# Binder design against a pyridoxamine 5'-phosphate oxidase N-terminal domain-containing protein

Target sequence: MLSDNTKEFLAGNHQAVLTTFRRDGGAQMSIITVGAYRAGAAFTTTDDRAKLMNLKRNPRCSLLVSQDSWRSYVVLEGQAHVLAADNTDAEELKHALRDVYRSASGGKEHPDWDDYDRAMVEDKRAAVVVVPDRVYGTAV

Starting binder, a 63-residue minibinder: SLRDLLQFLSEDMIDRIFREFESRDPDDVIEEIVEYLREKGNFTDEQLKKIRRELYIFAYLDN

Folding the sequences together gives this model.
């Protein structure tokens, strides 16, 4: 369960570094945009990205969310839950992808949700929810 | 996606847009760019709609 401080931090800060793990155990890191979602934080990615392939094989990951200044941060360490066309009802996935956009943008609406939905299908985009079992960092 | 944006916009223009996002509200930047492209007349209304959609996705979901 995320603390109120962590939820507040995620509501105001969306730049993050995600760590996933390759087959050989090496860390693969990438910059992503995140927002608070369900029991953790979420981002989207397309089905051909290394981070998604890694998470499908090994859902263990760490998500460092930082201020613009990089003076304060929170790490969500835990498990990724992938919502994609091959495992999620289309209507449920549509709304999840919309909600992740709202959260990752700091509460904004996309100007044309129907067109956004078409882009999500065209891109084969997945929503990834990182549910932490450990939370640490300077802003915890 | 970036791939979709590259069908319409040069890498130089996309780089300039991304730099503008660092210092300005992305919504304002995107709407200014879409209006600029409309005034230039190089794109149909359907192409401008797609460019606008992809700029918002780029700003808030892609890195």
């Amino acid at each position: 369960m995320l603390s109120d401080n962590t939820k507040e931090f995620l509501a105001g800060n969306h730049q993050a570094v995600l760590t996933t793990f390759r087959r050989d155990g090496g860390a693969q890191m990438s910059i992503i945009t995140v927002g608070a979602y369900r029991a953790g934080a979420a981002f989207t990615t397309t089905d051909d990205r290394a981070k998604l392939m890694n998470l499908k094989r090994n859902p263990r990951c760490s998500l460092l969310v930082s201020q613009d200044s990089w003076r304060s941060y929170v790490v969500l360490e835990g498990q990724a839950h992938v919502l994609a066309a091959d495992n999620t009802d289309a209507e449920e996935l549509k709304h999840a992808l919309r909600d992740v956009y709202r959260s990752a943008s700091g509460g904004k609406e996309h100007p044309d949700w129907d067109d956004y939905d078409r882009a999500m299908v065209e891109d084969k985009r997945a929503a990834v929810v990182v549910v932490p079992d450990r939370v640490y960092g300077t802003a915890v | 996606s970036l791939r979709d944006l590259l069908q319409f916009l040069s890498e130089d223009m996309i780089d300039r847009i991304f730099r503008e996002f660092e210092s300005r509200d992305p919504d304002d930047v995107i709407e200014e760019i879409v209006e600029y492209l409309r005034e230039k007349g190089n794109f149909t209304d359907e192409q401008l709609k797609k460019i606008r959609r992809e700029l918002y996705i780029f700003a808030y979901l892609d890195n």

All structures and binding effects here are computed rather than measured, and they may be mistaken.

## Helix 4 and its neighbors

Carrying K49N/N63F, the binder is predicted to interact far more weakly than the starting design. Binder K49, on helix 4, forms a salt bridge with target D112 and rests against D115. The binder's terminal N63 lies against target I31 and I32 and hydrogen bonds to the T33 backbone. The candidate cannot be placed reliably, so lost charge and added bulk both remain possible causes.

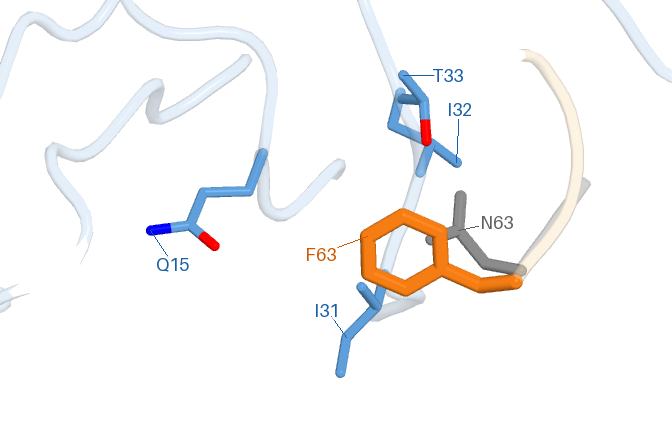
N63F is shown near target I31, I32 and T33, with the old side chain gray, the new one orange and target residues blue. Throughout, dashed lines are the polar contacts of just the one model drawn; the text goes by what most predictions agree on, which may be fewer bonds.

If the binder is edited by Y56W/L61F, it is expected to bind much less strongly. On helix 4, Y56 leans on target H110 and P111, and L61 sits against target Y101 and Y116. Both replacements are larger and may crowd these surfaces, but no dependable arrangement emerges to check this.

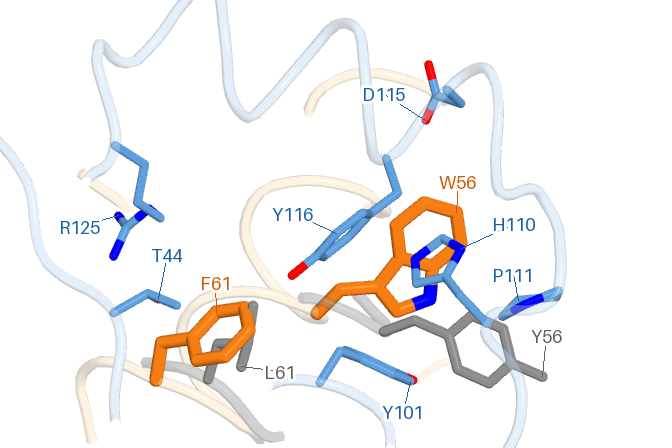
Y56W and L61F are shown with target Y101, H110, P111 and Y116.

With D27Y/Y56W, the modelled complex seems far more loosely bound. D27, on binder helix 3, forms a salt bridge with target K108 that tyrosine cannot make. The binding mode is again unresolved, and the recurrence of Y56W casts suspicion on tryptophan without isolating it.

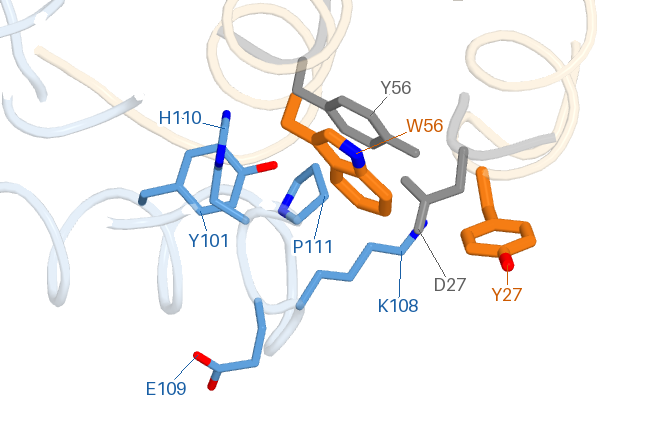
D27Y and Y56W, laid onto the earlier design's pose, are shown with target K108, H110 and P111.

The predicted binding call for Y60F/N63Q is a large loss. Binder Y60, on helix 4, nestles against target Y101, S105 and K108 and hydrogen bonds to K108. Phenylalanine lacks the hydroxyl, while glutamine lengthens the binder's terminal side chain. Either could matter, and the candidate's position on the target is uncertain.

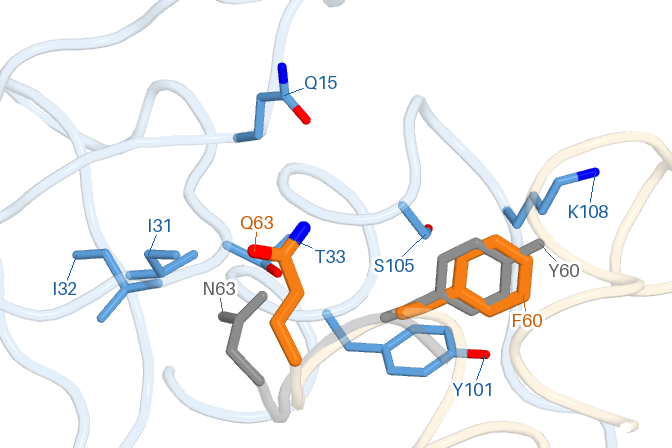
Y60F and N63Q are shown with target I31, T33, Y101, S105 and K108.

## The two ends of the chain

Carrying D4N, the binder forms a predicted interaction that roughly matches that of the running best. D4, on helix 1, sits near the like-charged target D123, and asparagine replaces that repulsion with a hydrogen bond. The friendlier chemistry brings no clear benefit, suggesting a peripheral contact, and D4 stays.

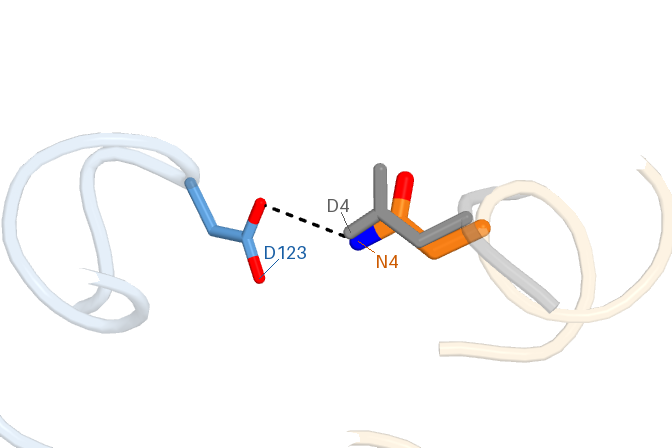
D4N is shown beside target D123.

If the binder takes Y56F/D62A, it is expected to bind much less strongly. Position 56 keeps its ring but loses its hydroxyl. Alanine removes the carboxylate through which D62, at the end of helix 4, pairs with target R125. No trustworthy model of the complex results.

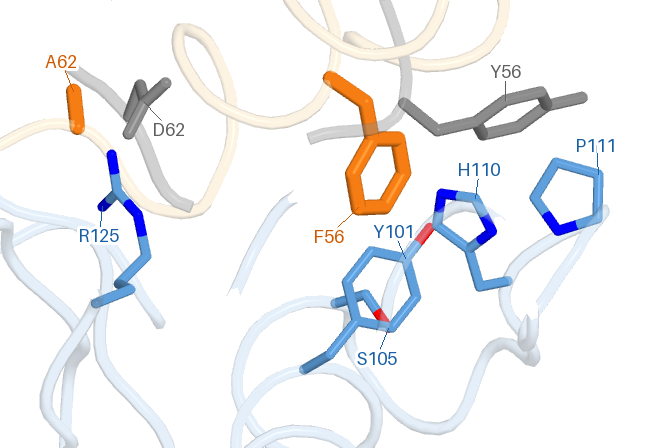
Y56F and D62A are shown with target H110, P111 and R125.

With D62N alone, the computed complex seems far more loosely bound, and the binder finds no definite placement. Asparagine is nearly the size of aspartate but uncharged, so the likely cause is the loss of the salt bridge to target R125.

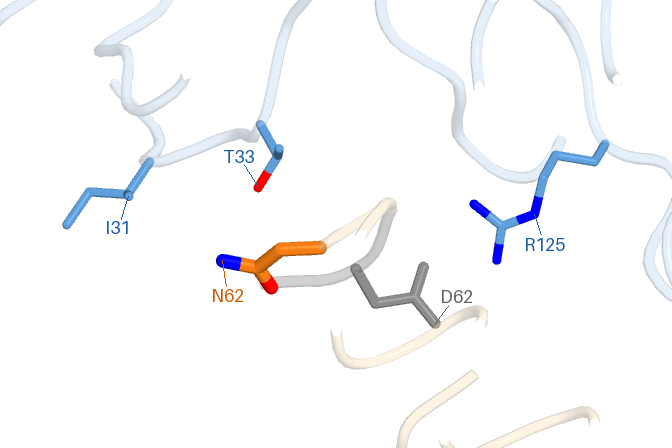
D62N is shown with target I31, T33 and R125.

The predicted binding call for N63R is a gain. Arginine gives up the asparagine's hydrogen bond to the target T33 backbone and only grazes I31 and T33. These contacts do not explain the improvement, though they suggest that the hydrogen bond is dispensable. N63R joins the running best.

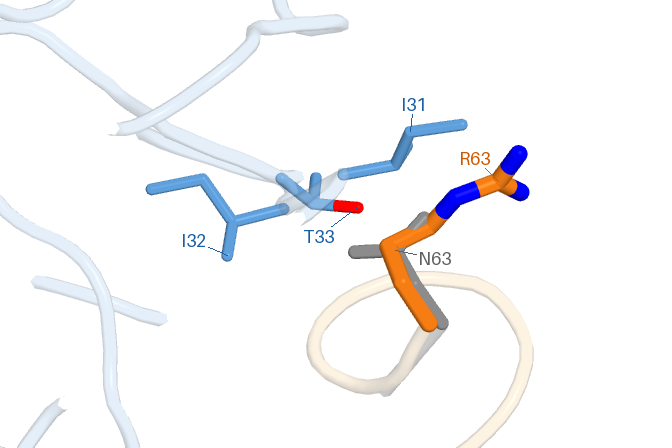
N63R is shown with target I31, I32 and T33.

## The hydrophobic face and the edge near target D123

Carrying Y60E/L61F, the binder is predicted to interact far more weakly than the running best. In that design, Y60 still lies against target Y101, S105 and K108, though without its hydrogen bond, and L61 meets target T44, Y101 and Y116. Glutamate removes a broad ring and phenylalanine enlarges its neighbor. Either may spoil the fit, but no reliable complex is available to inspect.

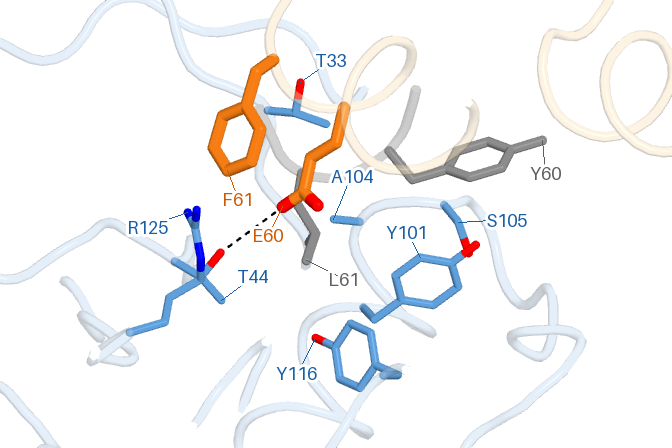
Y60E and L61F are shown with target T44, Y101, S105 and Y116.

If the binder is edited by E54L/L61M, it is expected to bind much less strongly, with no clear binding mode. Leucine at 54 removes a helix 4 acid close to target D123, which would seem harmless. Methionine at 61 stays hydrophobic, but it is unbranched and more flexible, and may sit less snugly against the target tyrosines.

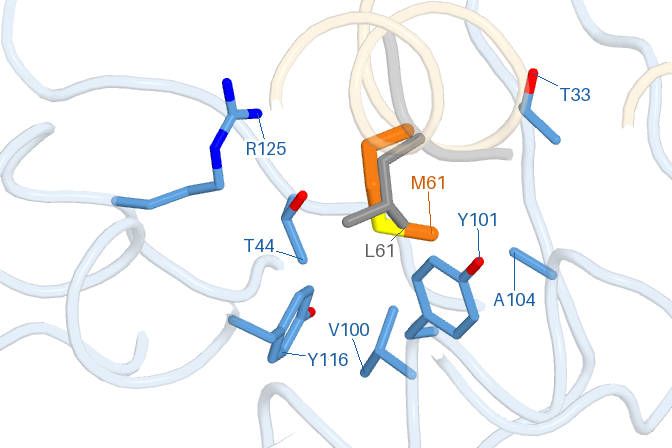
L61M is shown with target T44, Y101 and Y116.

With D4F/E54V, the modelled complex seems about as tightly bound. Both binder acids near target D123 disappear, and neither replacement keeps a lasting contact. The binder also loses the K49 salt bridge to target D112, the R53 contact with target D115 and the I57 contact with target Y116, perhaps offsetting any relief. Neither substitution is kept, but this tolerance at 54 points toward L61M in the previous candidate.

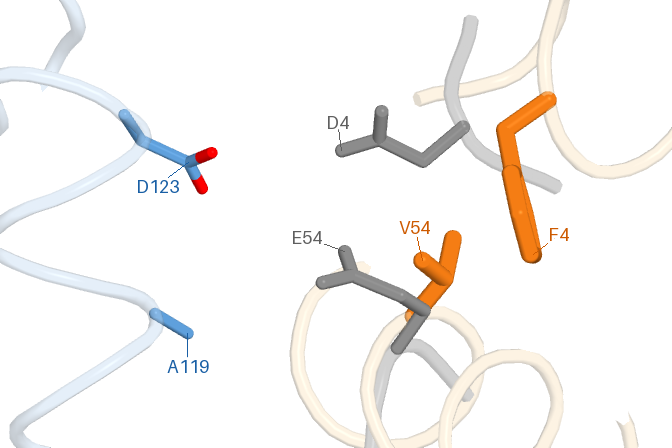
D4F and E54V are shown with target A119 and D123.

The predicted binding call for Y56M/I57V is a large loss. Methionine removes the ring facing target H110 and P111. Valine shortens binder I57, which fits against target Y116 and M120. Reduced hydrophobic contact is a plausible cause, although the candidate cannot be positioned with any certainty.

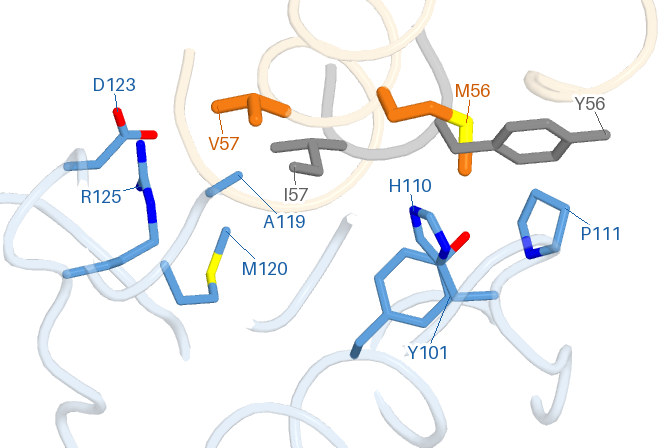
Y56M and I57V are shown with target H110, P111 and M120.

Carrying D4E/Y60D, the binder forms a far weaker predicted interaction and has no settled position. Glutamate preserves the charge near target D123, at a binder position that has tolerated larger changes. Y60D is the likelier cause, since a short acid cannot cover target Y101 and S105 as a ring does.

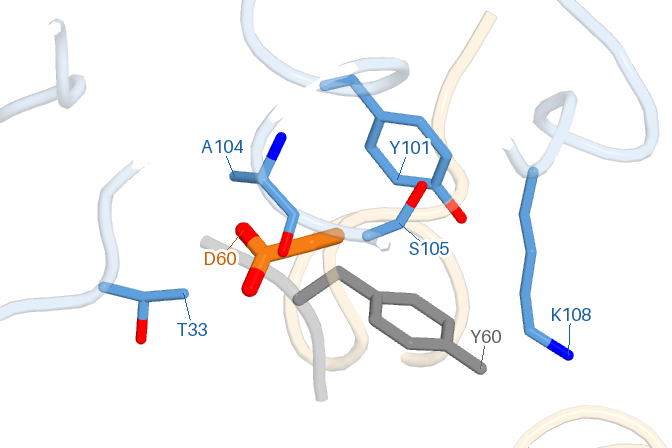
Y60D, laid onto the earlier design's pose, is shown with target Y101, S105 and K108.

If the binder takes D4E/L61M, it is expected to bind much less strongly, again without a dependable placement. L61M has now accompanied large losses with different partners. D4E is not cleared, but the pattern suggests that target T44, Y101 and Y116 favor the shape of leucine.

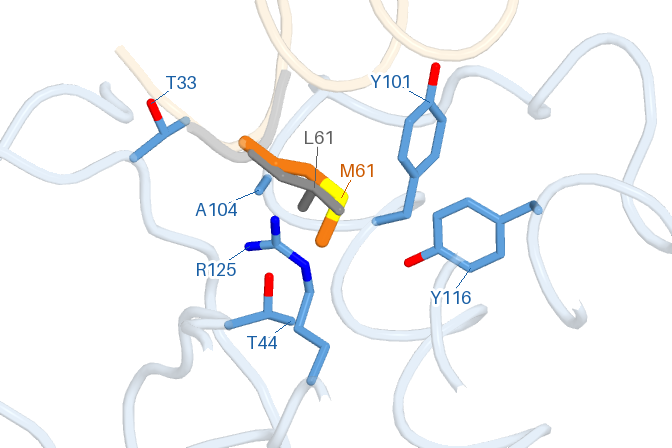
L61M is shown with target T44, Y101 and Y116.

## The charged patch around target D115

With K49R/E54H, the modelled complex seems more tightly bound. Arginine keeps the positive charge at 49, but here it does not hold the lysine's contacts with target D112 and D115. Histidine removes the acid near target D123 and makes no persistent contact. Binder R53 also leaves its close fit against target D115, and binder I57 leaves target Y116. Reduced repulsion might contribute, but removing E54 was not enough earlier, and the contacts leave the gain unexplained. Both substitutions are carried forward.

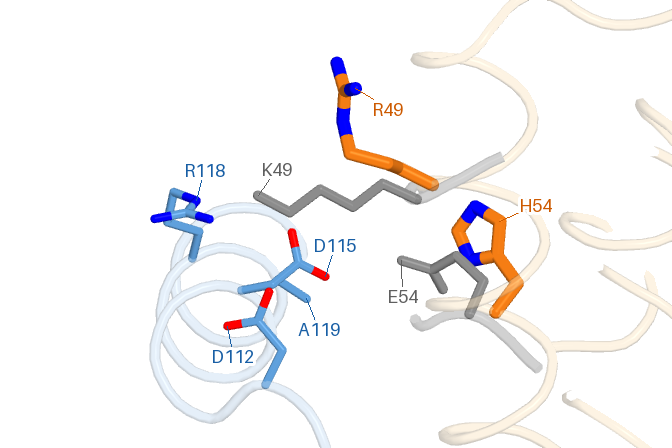
K49R and E54H are shown with target D112, D115, R118 and A119.

The predicted binding call for F18V/R53T is a gain. Position 18, on binder helix 2, has no regular target contact before or after. R53, on helix 4, forms salt bridges with target D115 and E122 and touches A119, but sits near the positive R118. Threonine instead fits against target H110 and D115, with a backbone hydrogen bond to H110 and a hydrogen bond to D115.

Binder R49 now meets target D115, and binder K50 meets target R118 despite their like charges. A small polar residue may let the helix seat better, though F18V could contribute indirectly. Both enter the running best.

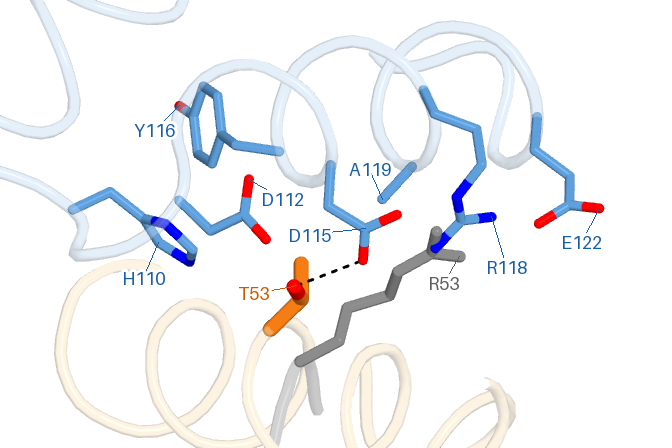
R53T is shown with target H110, D115, R118, A119 and E122.

## The surroundings of target R118 and R125

Carrying S1G, the binder forms a predicted interaction about equal to that of the running best. Its N-terminal serine only brushes target R125, and glycine brushes D123 and R125. Such faint contacts probably contribute little, and S1 stays.

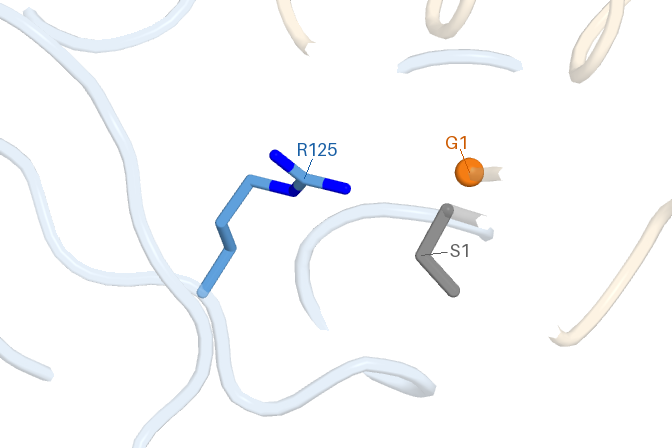
S1G is shown near target R125.

If the binder is edited by I33A/K50H, it is expected to bind more strongly. Binder position 33, on helix 3, makes no sustained target contact with either side chain. At 50, on helix 4, lysine presses a positive charge against target R118. Histidine, usually neutral and able to both donate and accept hydrogen bonds, keeps that contact and bonds to target D115 and R118. This plausibly outweighs the loss of a salt bridge between binder R49 and target D115, although I33A may share the credit. Both are kept.

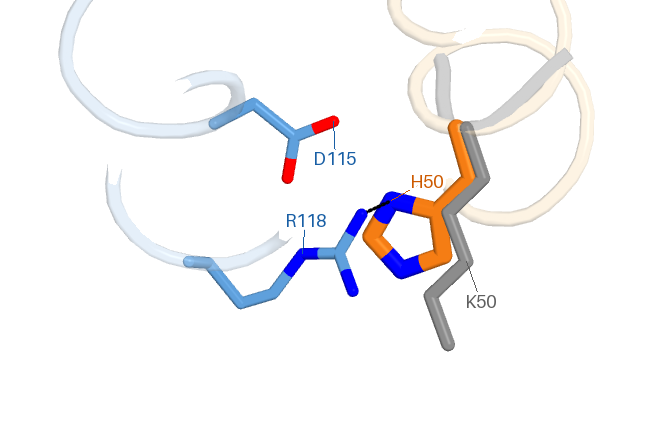
K50H is shown with target D115 and R118.

With S1L/D62S, the modelled complex seems more loosely bound. Leucine at 1 makes only glancing contact with target R49 and R125. Serine at 62 gives up the salt bridge to target R125 and just reaches target T33, while binder H54 gains a hydrogen bond to target D123. The lost bridge is the likely cost, as with D62N, though this drop is smaller and the binder keeps a defined position. Neither substitution is kept.

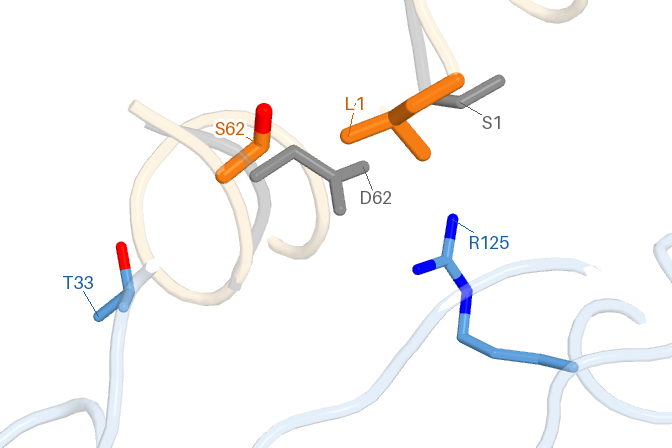
S1L and D62S are shown with target T33 and R125.

## What the target wants from a binder

The best design carries F18V/I33A/K49R/K50H/R53T/E54H/N63R. It is predicted to bind far better than the starting design, and its interface is modelled with confidence.

Final sequence: SLRDLLQFLSEDMIDRIVREFESRDPDDVIEEAVEYLREKGNFTDEQLRHIRTHLYIFAYLDR

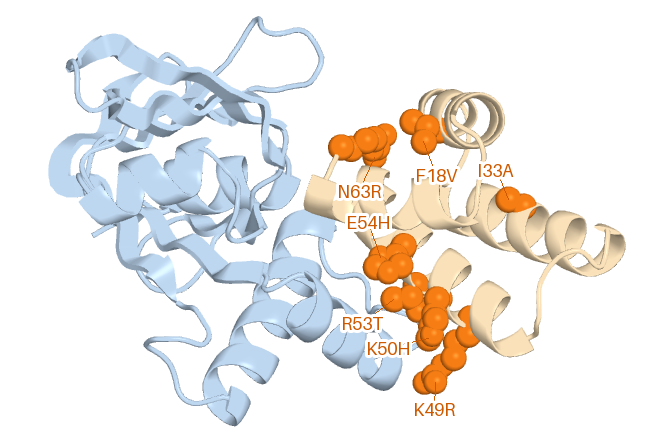
The whole final complex is shown with the target pale blue, the binder pale orange and the side chains that differ from the start as orange spheres.

The predictions favor an interface carried by binder helix 4. Its hydrophobic face sets Y56 on target P111, I57 on target Y116 and M120, Y60 on target Y101, S105 and K108, and L61 on target T44, Y101 and Y116. Tyrosines at 56 and 60 and branched aliphatic side chains at 57 and 61 are best retained. Every candidate altering them suffers a large predicted loss, even with conservative replacements, though each also carries another substitution.

The predictions also favor an acid at binder position 62 to pair with target R125, the requirement most directly supported by a single substitution. Binder D27 makes a similar pairing with target K108, on thinner evidence.

Around target D115 and R118, the favored side chains are compact hydrogen bonders, T53 and H50, in place of long positive ones. Binder R49 suits the nearby acids, bridging to target D112 and resting on D115 in the final model. Arginine at 63 is favored for reasons the contacts do not reveal, and H54, V18 and A33 are supported only as members of pairs. Binder positions 1 and 4 offer little predicted benefit. The changes to avoid are reshaping the hydrophobic face, neutralizing D62 and, more tentatively, placing a positive charge directly against target R118.